Reshaping a minibinder against a glutaredoxin domain

A tryptophan flanked by a proline and a cysteine marks this site on a glutaredoxin domain-containing protein from Verrucomicrobiota. A 94-residue minibinder faces it with two helices. Every structure and outcome below is computed, and none has been confirmed by experiment.

Target: MKPQRARLFIKPGCPWCLEAVEGLRLRGVDYEVLDVVADPVAMLEMQQLTGQSLAPCLEIDGKVLADFGAHELDVWWVQNGFD

Starting binder: SVRRMIIYLERDAAMFLAPDADEEMKQQARKRQLNILKDMVKAVKAGKASEAERQKAIRVLREVISRVRKAPGLTEQDRKVLEALEEALREVAQ

This is the structural model for those sequences.
Amino acid sequence: MKPQRARLFIKPGCPWCLEAVEGLRLRGVDYEVLDVVADPVAMLEMQQLTGQSLAPCLEIDGKVLADFGAHELDVWWVQNGFD
Amino acid sequence: SVRRMIIYLERDAAMFLAPDADEEMKQQARKRQLNILKDMVKAVKAGKASEAERQKAIRVLREVISRVRKAPGLTEQDRKVLEALEEALREVAQ
Repeated sequence: MKPQRARLFIKPGCPWCLEAVEGLRLRGVDYEVLDVVADPVAMLEMQQLTGQSLAPCLEIDGKVLADFGAHELDVWWVQNGFD
Repeated sequence: SVRRMIIYLERDAAMFLAPDADEEMKQQARKRQLNILKDMVKAVKAGKASEAERQKAIRVLREVISRVRKAPGLTEQDRKVLEALEEALREVAQ
């Protein structure tokens, strides 16, 4: 299954954000990057979607993964059948 | 996979013990460590790890526990991670 509307909320310099970018690239997913430090509107949206302020957060087709590392992404990807 | 979880476990320990890492990064590393420990124990008990992977997990858990015990300036959050590491070792070694 190929996601159509992936959005990745990041903070610059965050090692898990860099890891998340690579994880999406390896999966072949088109995504939009939202920098929540540079853009207070993106921060607010991330907080509204997730109830918290830690990055990275990922939104795909209305499904949300908050504050994740590579392990959490691995589990979440399988759970949602995106492969 | 259990192999990938072992890799993440060791990496995240280095992160929350780093003296120069900011507290947000340490908090994230602790959370990821706890998630990995829970899932790794579950996978081992479900028979999803080879004996080689189980033995590697034991070795890595012992090493990480030693590093945490020896680290200066342990916070209460660090001690909670240490407790989880020790419990995971007991469960995996059974």

Mutations are always in the binder. Each mutant is built on the running best, initially the starting binder, and compared with it.

1. Problem: What do R11N, M15W and R32V do together? Arg11 forms a salt bridge with target Glu19, Met15 lies against target Pro15 and Trp16, and Arg32 grips target Trp16 and the Asp67–Gly69 loop. Solution: They are predicted to diminish binding sharply, leaving no reliable placement. Losing the arginines' charges may matter, but the effects cannot be separated.

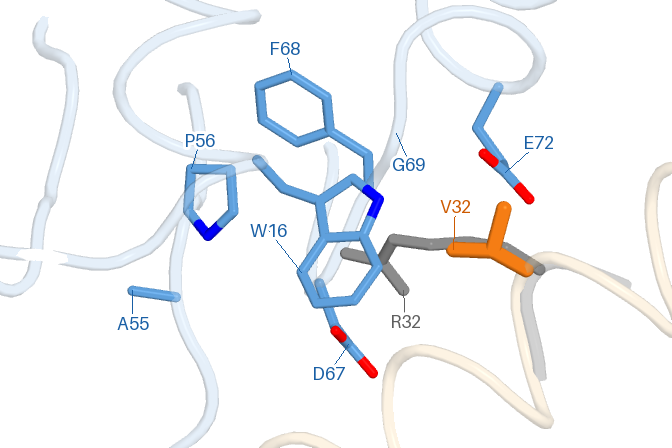
R32V overlaid on the earlier pose near target Trp16 and Asp67, with the old side chain gray, the new one orange and target residues blue. Throughout, dashed lines are the polar contacts of just the one model drawn; only those that persist from model to model count as bonds in the text.

2. Problem: Can R11Y replace Arg11's salt bridge to target Glu19? Solution: Predicted binding is greatly diminished, and the model cannot settle on a complex. Tyrosine is uncharged, probably making it a poor partner for glutamate.

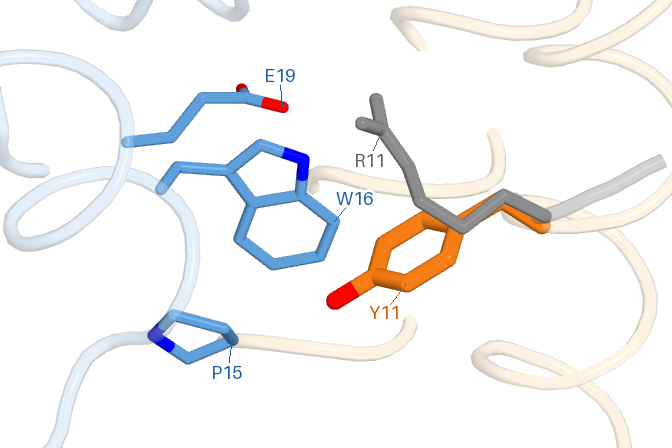
R11Y overlaid on the earlier pose beside target Pro15, Trp16 and Glu19.

3. Problem: How do R4H, M15I and Q28S fare? Arg4 pairs with target Asp74, Met15 covers target Pro15 and Trp16, and Gln28 touches Trp16 while hydrogen bonding to target Asp67 and the Ala55 backbone. Solution: The mutant is predicted to diminish binding. Ile15 keeps the packing, but His4 only grazes Asp74 and Ser28 retains just Trp16, suggesting that the shorter side chains miss their polar partners.

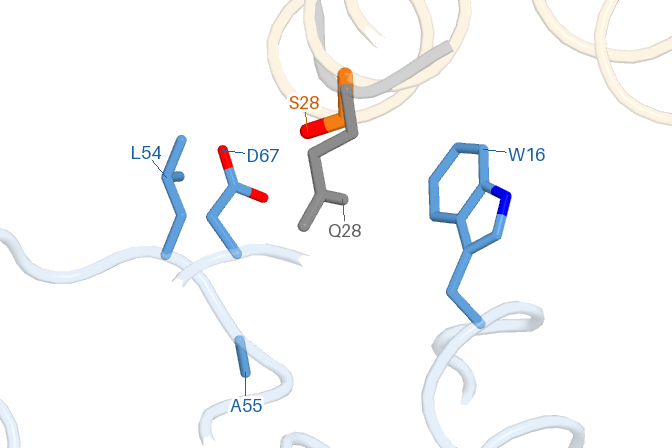
Q28S with target Trp16, Leu54, Ala55 and Asp67.

4. Problem: Do the rings of M25F and Q28H suit the area around target Trp16? Met25 and Gln28 both rest against it, and Met25 also meets target Pro15. Solution: The pair is predicted to diminish binding severely, and the pose becomes uncertain. Rigid rings may fit poorly where flexible chains lay.

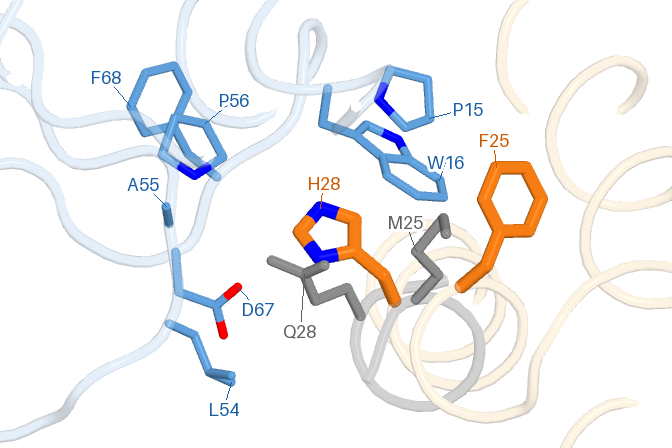
Q28H and M25F near target Pro15, Trp16 and Asp67.

5. Problem: What about M25K with K31E? Met25 covers target Pro15 and Trp16, while Lys31 pairs with target Asp67. Solution: Modelled binding is much diminished, with no dependable pose. A charge on a nonpolar patch could be responsible, as could an acid facing an acid.

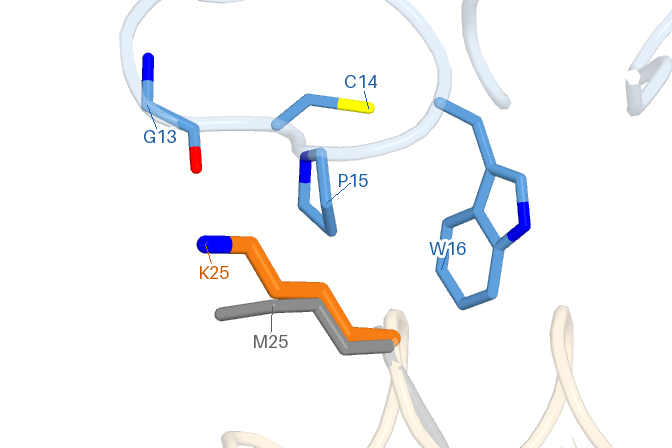
M25K overlaid on the earlier pose beside target Pro15 and Trp16.

6. Problem: How does R11K compare with the arginine bridging to target Glu19? Solution: It is predicted to boost binding and becomes the running best. Lysine keeps the salt bridge, though the contacts do not explain its advantage.

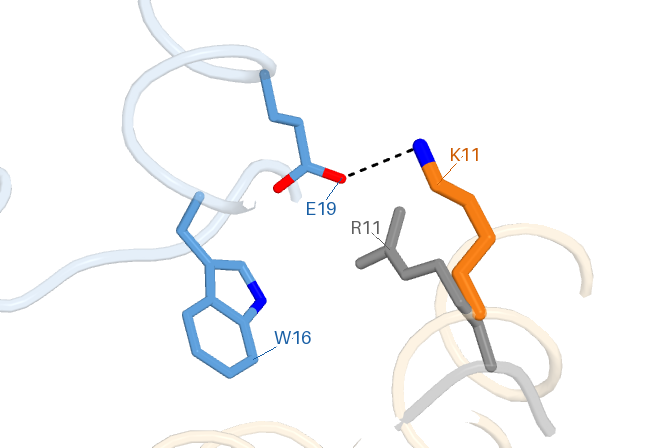
R11K with target Trp16 and Glu19.

7. Problem: What happens when M15S and E24D shorten two side chains? Met15 sits on target Pro15 and Trp16, and Glu24 touches target Leu54 and pairs with target Lys11. Solution: Predicted binding is about unchanged, so the running best stays. Ser15 makes no lasting contact and Asp24 keeps only Leu54. Binder Gln28 gains Leu54, while binder Asp12 nears the like-charged target Glu19. The lost contacts seem dispensable, or offset.

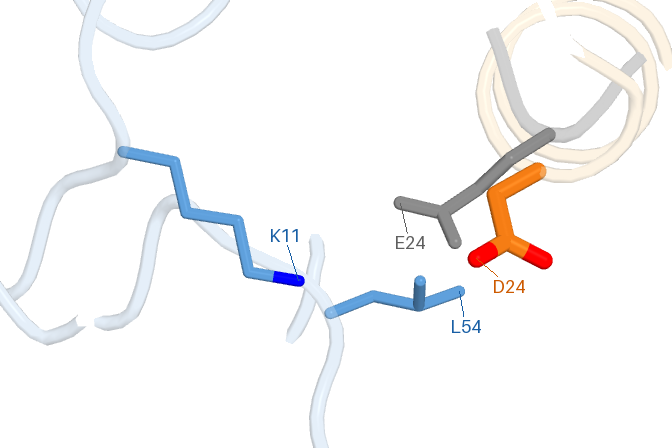
E24D with target Lys11 and Leu54.

8. Problem: Can M5E and Y8Q serve around target His71? Met5 leans on it, and Tyr8 lies across target Ala70, His71 and Asp74, hydrogen bonding to the last. Solution: A large drop in binding is predicted, without a trustworthy complex. Losing the ring or adding an acid near this acidic helix could explain it.

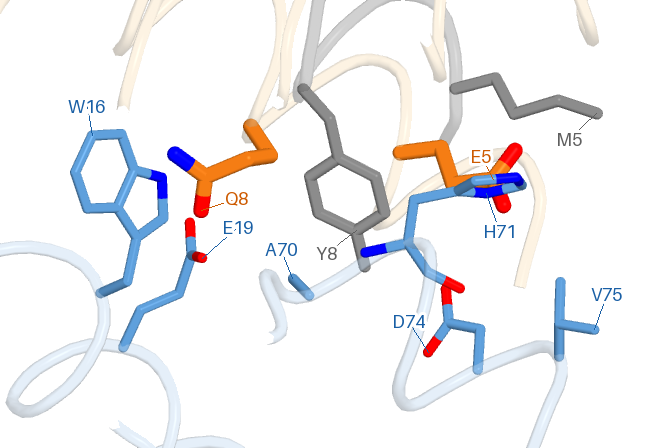
Y8Q and M5E overlaid on the earlier pose near target Ala70, His71 and Asp74.

9. Problem: What does K11A do to a binder whose Lys11 pairs with target Glu19? Solution: It is predicted to diminish binding steeply, and no clear pose emerges. Alongside the tyrosine result, this suggests position 11 needs a positive charge.

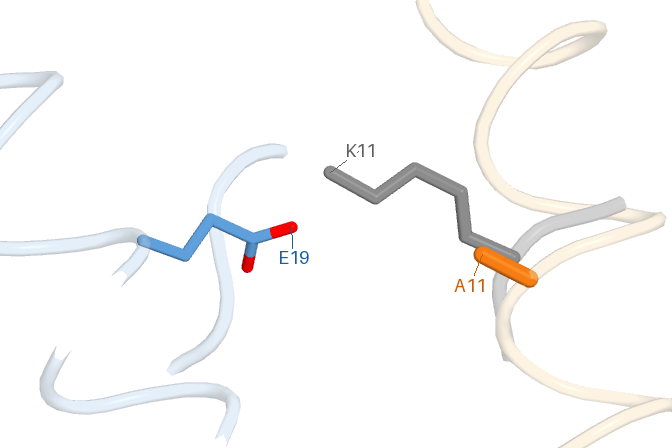
K11A overlaid on the earlier pose opposite target Glu19.

10. Problem: Asn35 hydrogen bonds to target Glu72, so how does N35K fare? Solution: Computed binding is strongly diminished. Lys35 hardly reaches Glu72, binder Tyr8 trades its His71 packing and Asp74 hydrogen bond for target Glu19, and binder Arg4 meets target Ala70. The longer chain seems to shift the binder instead of forming a salt bridge.

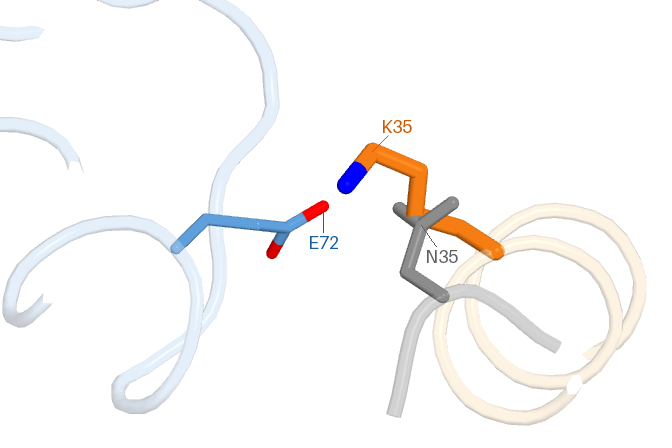
N35K with target Glu72.

11. Problem: Can R32I stand in for Arg32, which lies on target Trp16, pairs with Asp67 and hydrogen bonds to the Asp67 and Phe68 backbone? Solution: This single mutation is predicted to diminish binding drastically, leaving the placement unresolved. Isoleucine presumably lacks the reach and polar tip that this loop requires.

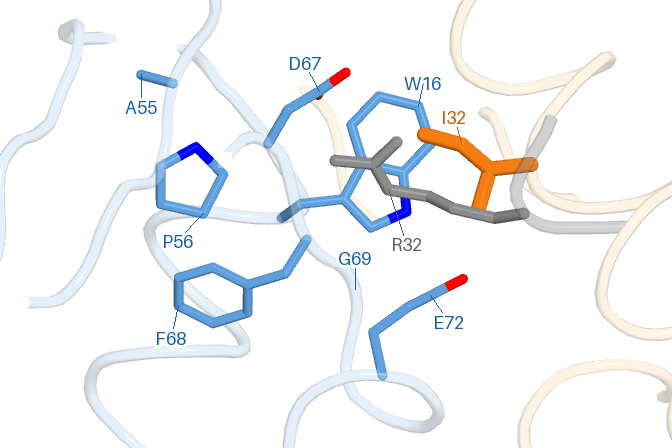
R32I overlaid on the earlier pose near target Trp16, Asp67 and Phe68.

12. Problem: What follows from E24G, N35E and I36Q? Glu24 meets target Lys11 and Leu54, Asn35 bonds to target Glu72, and Ile36 rests on target His71. Solution: Binding is expected to diminish greatly, and no pose is convincing. Glycine may loosen the helix, Glu35 may repel Glu72, or Gln36 may pack poorly.

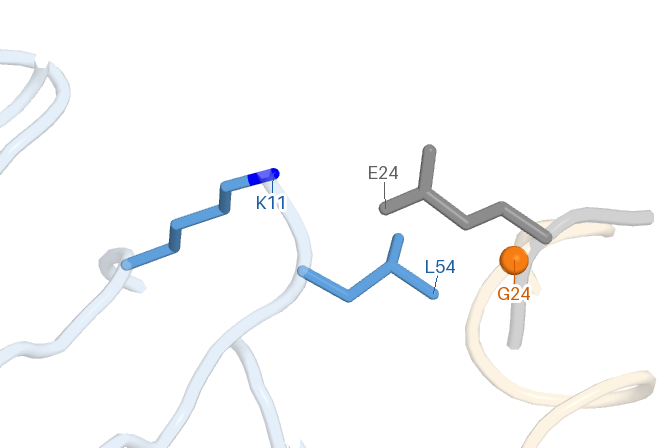
E24G overlaid on the earlier pose beside target Lys11 and Leu54.

13. Problem: How about E24K with R32Y? Glu24 pairs with target Lys11, and Arg32 spans target Trp16 and the Asp67 loop. Solution: Predicted binding falls far below the running best, with no firm pose. Tyrosine cannot reproduce arginine's salt bridge, and Lys24 may also repel the target's lysine.

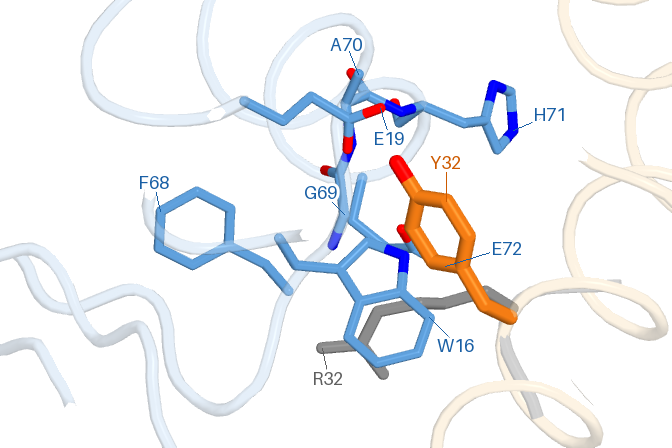
R32Y overlaid on the earlier pose near target Trp16, Phe68 and Gly69.

14. Problem: What do R4M and M5E change? Arg4 pairs with target Asp74 near target Arg27, and Met5 touches target His71. Solution: They are predicted to diminish binding heavily, and the complex is uncertain. Removing a positive charge while adding a negative one probably suits Asp74 poorly.

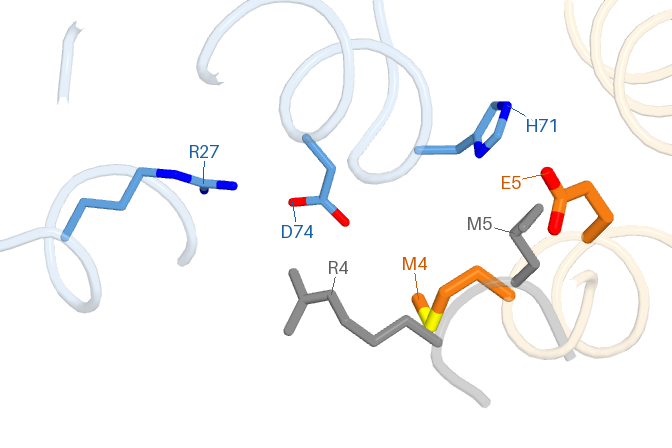
R4M and M5E with target Arg27, His71 and Asp74.

15. Problem: What is the effect of Y8F and D39P? Tyr8 hydrogen bonds to target Asp74, and Asp39 to target His71. Solution: Modelled binding is sharply diminished, with no settled placement. Neither replacement can make the old bond, and proline may also distort helix 2.

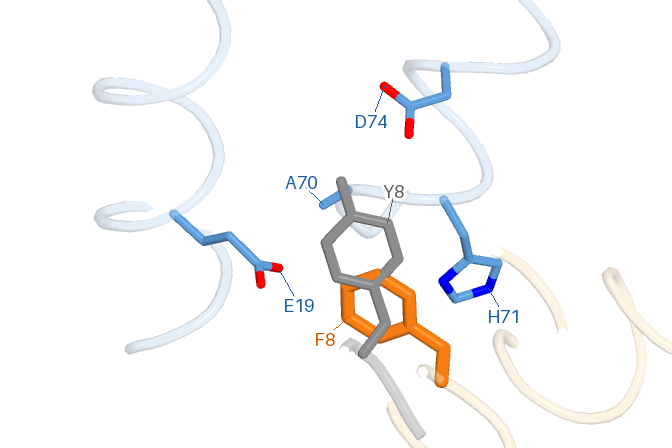
Y8F with target Ala70, His71 and Asp74.

16. Problem: Is there room for Q28R and A29I? Gln28 and Ala29 both touch target Trp16, and Gln28 bonds to target Asp67 and the Ala55 backbone. Solution: The pair is predicted to boost binding and joins the running best. Arg28 keeps Trp16 and Ala55, forms a salt bridge with Asp67 and picks up target Leu54, which binder Glu24 releases. Ile29 stays on Trp16. The added charge, the larger nonpolar surface or both may help.

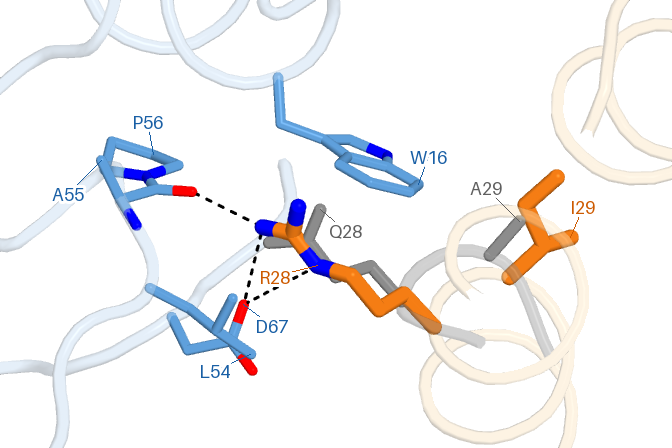
Q28R and A29I with target Trp16, Leu54, Ala55 and Asp67.

17. Problem: How do the charge-preserving R28K and D39E fare? Arg28 spans target Trp16, Leu54, Ala55 and Asp67, while Asp39 bonds to target His71. Solution: They are predicted to diminish binding greatly. Lys28 loses Leu54 but keeps the rest, and Glu39 touches His71 without the hydrogen bond. Shape apparently matters beyond charge at one or both positions.

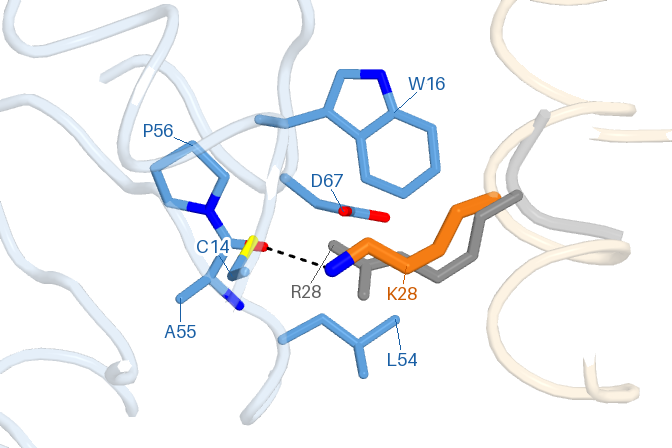
R28K with target Trp16, Leu54, Ala55 and Asp67.

18. Problem: Can N35R and D39L replace the hydrogen bonds from Asn35 to target Glu72 and Asp39 to target His71? Solution: Expected binding is severely diminished, and the pose is in doubt. Arginine may be too long, as lysine seemed to be, and leucine's side chain cannot hydrogen bond.

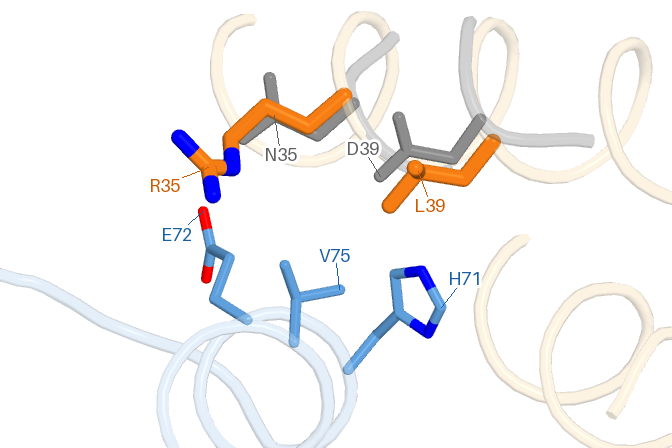
N35R and D39L with target His71, Glu72 and Val75.

19. Problem: What do M5H, D12N and Q27R bring? Met5 rests on target His71, while binder Asp12 and Gln27 have no regular partners. Solution: The trio is predicted to boost binding and becomes the running best. His5, Asn12 and Arg27 merely brush target His71, Trp16 and Leu54 respectively, and binder Lys31 loses its bridge to target Asp67. These contacts do not explain the gain, though a more positive binder may suit this acidic site.

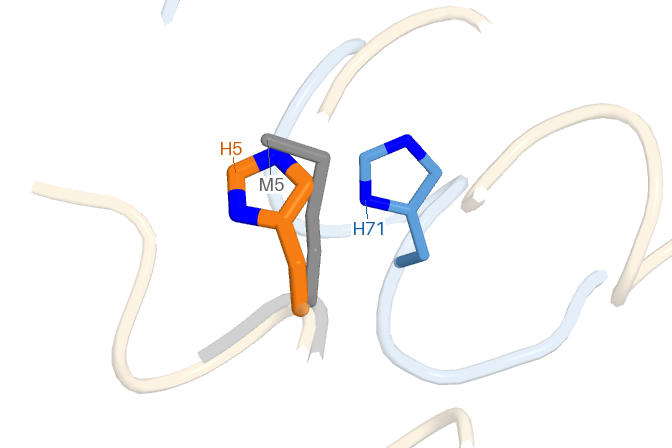
M5H with target His71.

The best design overall carries M5H, R11K, D12N, Q27R, Q28R and A29I. It is predicted to bind far better than the start, and its interface is modelled with confidence.

Final binder: SVRRHIIYLEKNAAMFLAPDADEEMKRRIRKRQLNILKDMVKAVKAGKASEAERQKAIRVLREVISRVRKAPGLTEQDRKVLEALEEALREVAQ

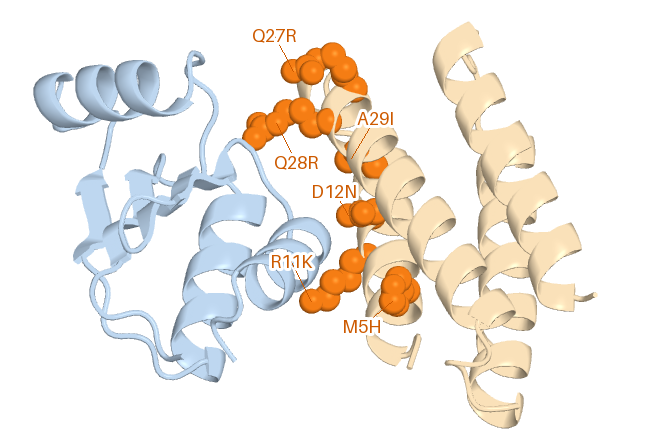
The final complex, with the target pale blue, the binder pale orange and side chains that differ from the start as orange spheres.

What does this target want? Around its Trp16, the predictions favor nonpolar packing from binder Met25 and Ile29, plus arginines at 28 and 32 that lie on the ring and reach Asp67 and nearby backbone. Arg32 has the most direct support, while Met15 appears more negotiable.

Along the target's Ala70–Asp74 stretch, they favor binder Arg4 and Tyr8 for Asp74, Ile36 and Asp39 for His71, and a short, neutral Asn35 for Glu72, although only Asn35 was tested alone. Binder position 11 does best with lysine, even though its bridge to Glu19 is not among the final model's steady contacts.

The predictions argue against uncharged residues at binder positions 11 and 32, and against long charged ones at 35. Less certainly, since these came in combinations, they disfavor acids at 5 and 31 and the loss of hydrogen bonds from 8 and 39.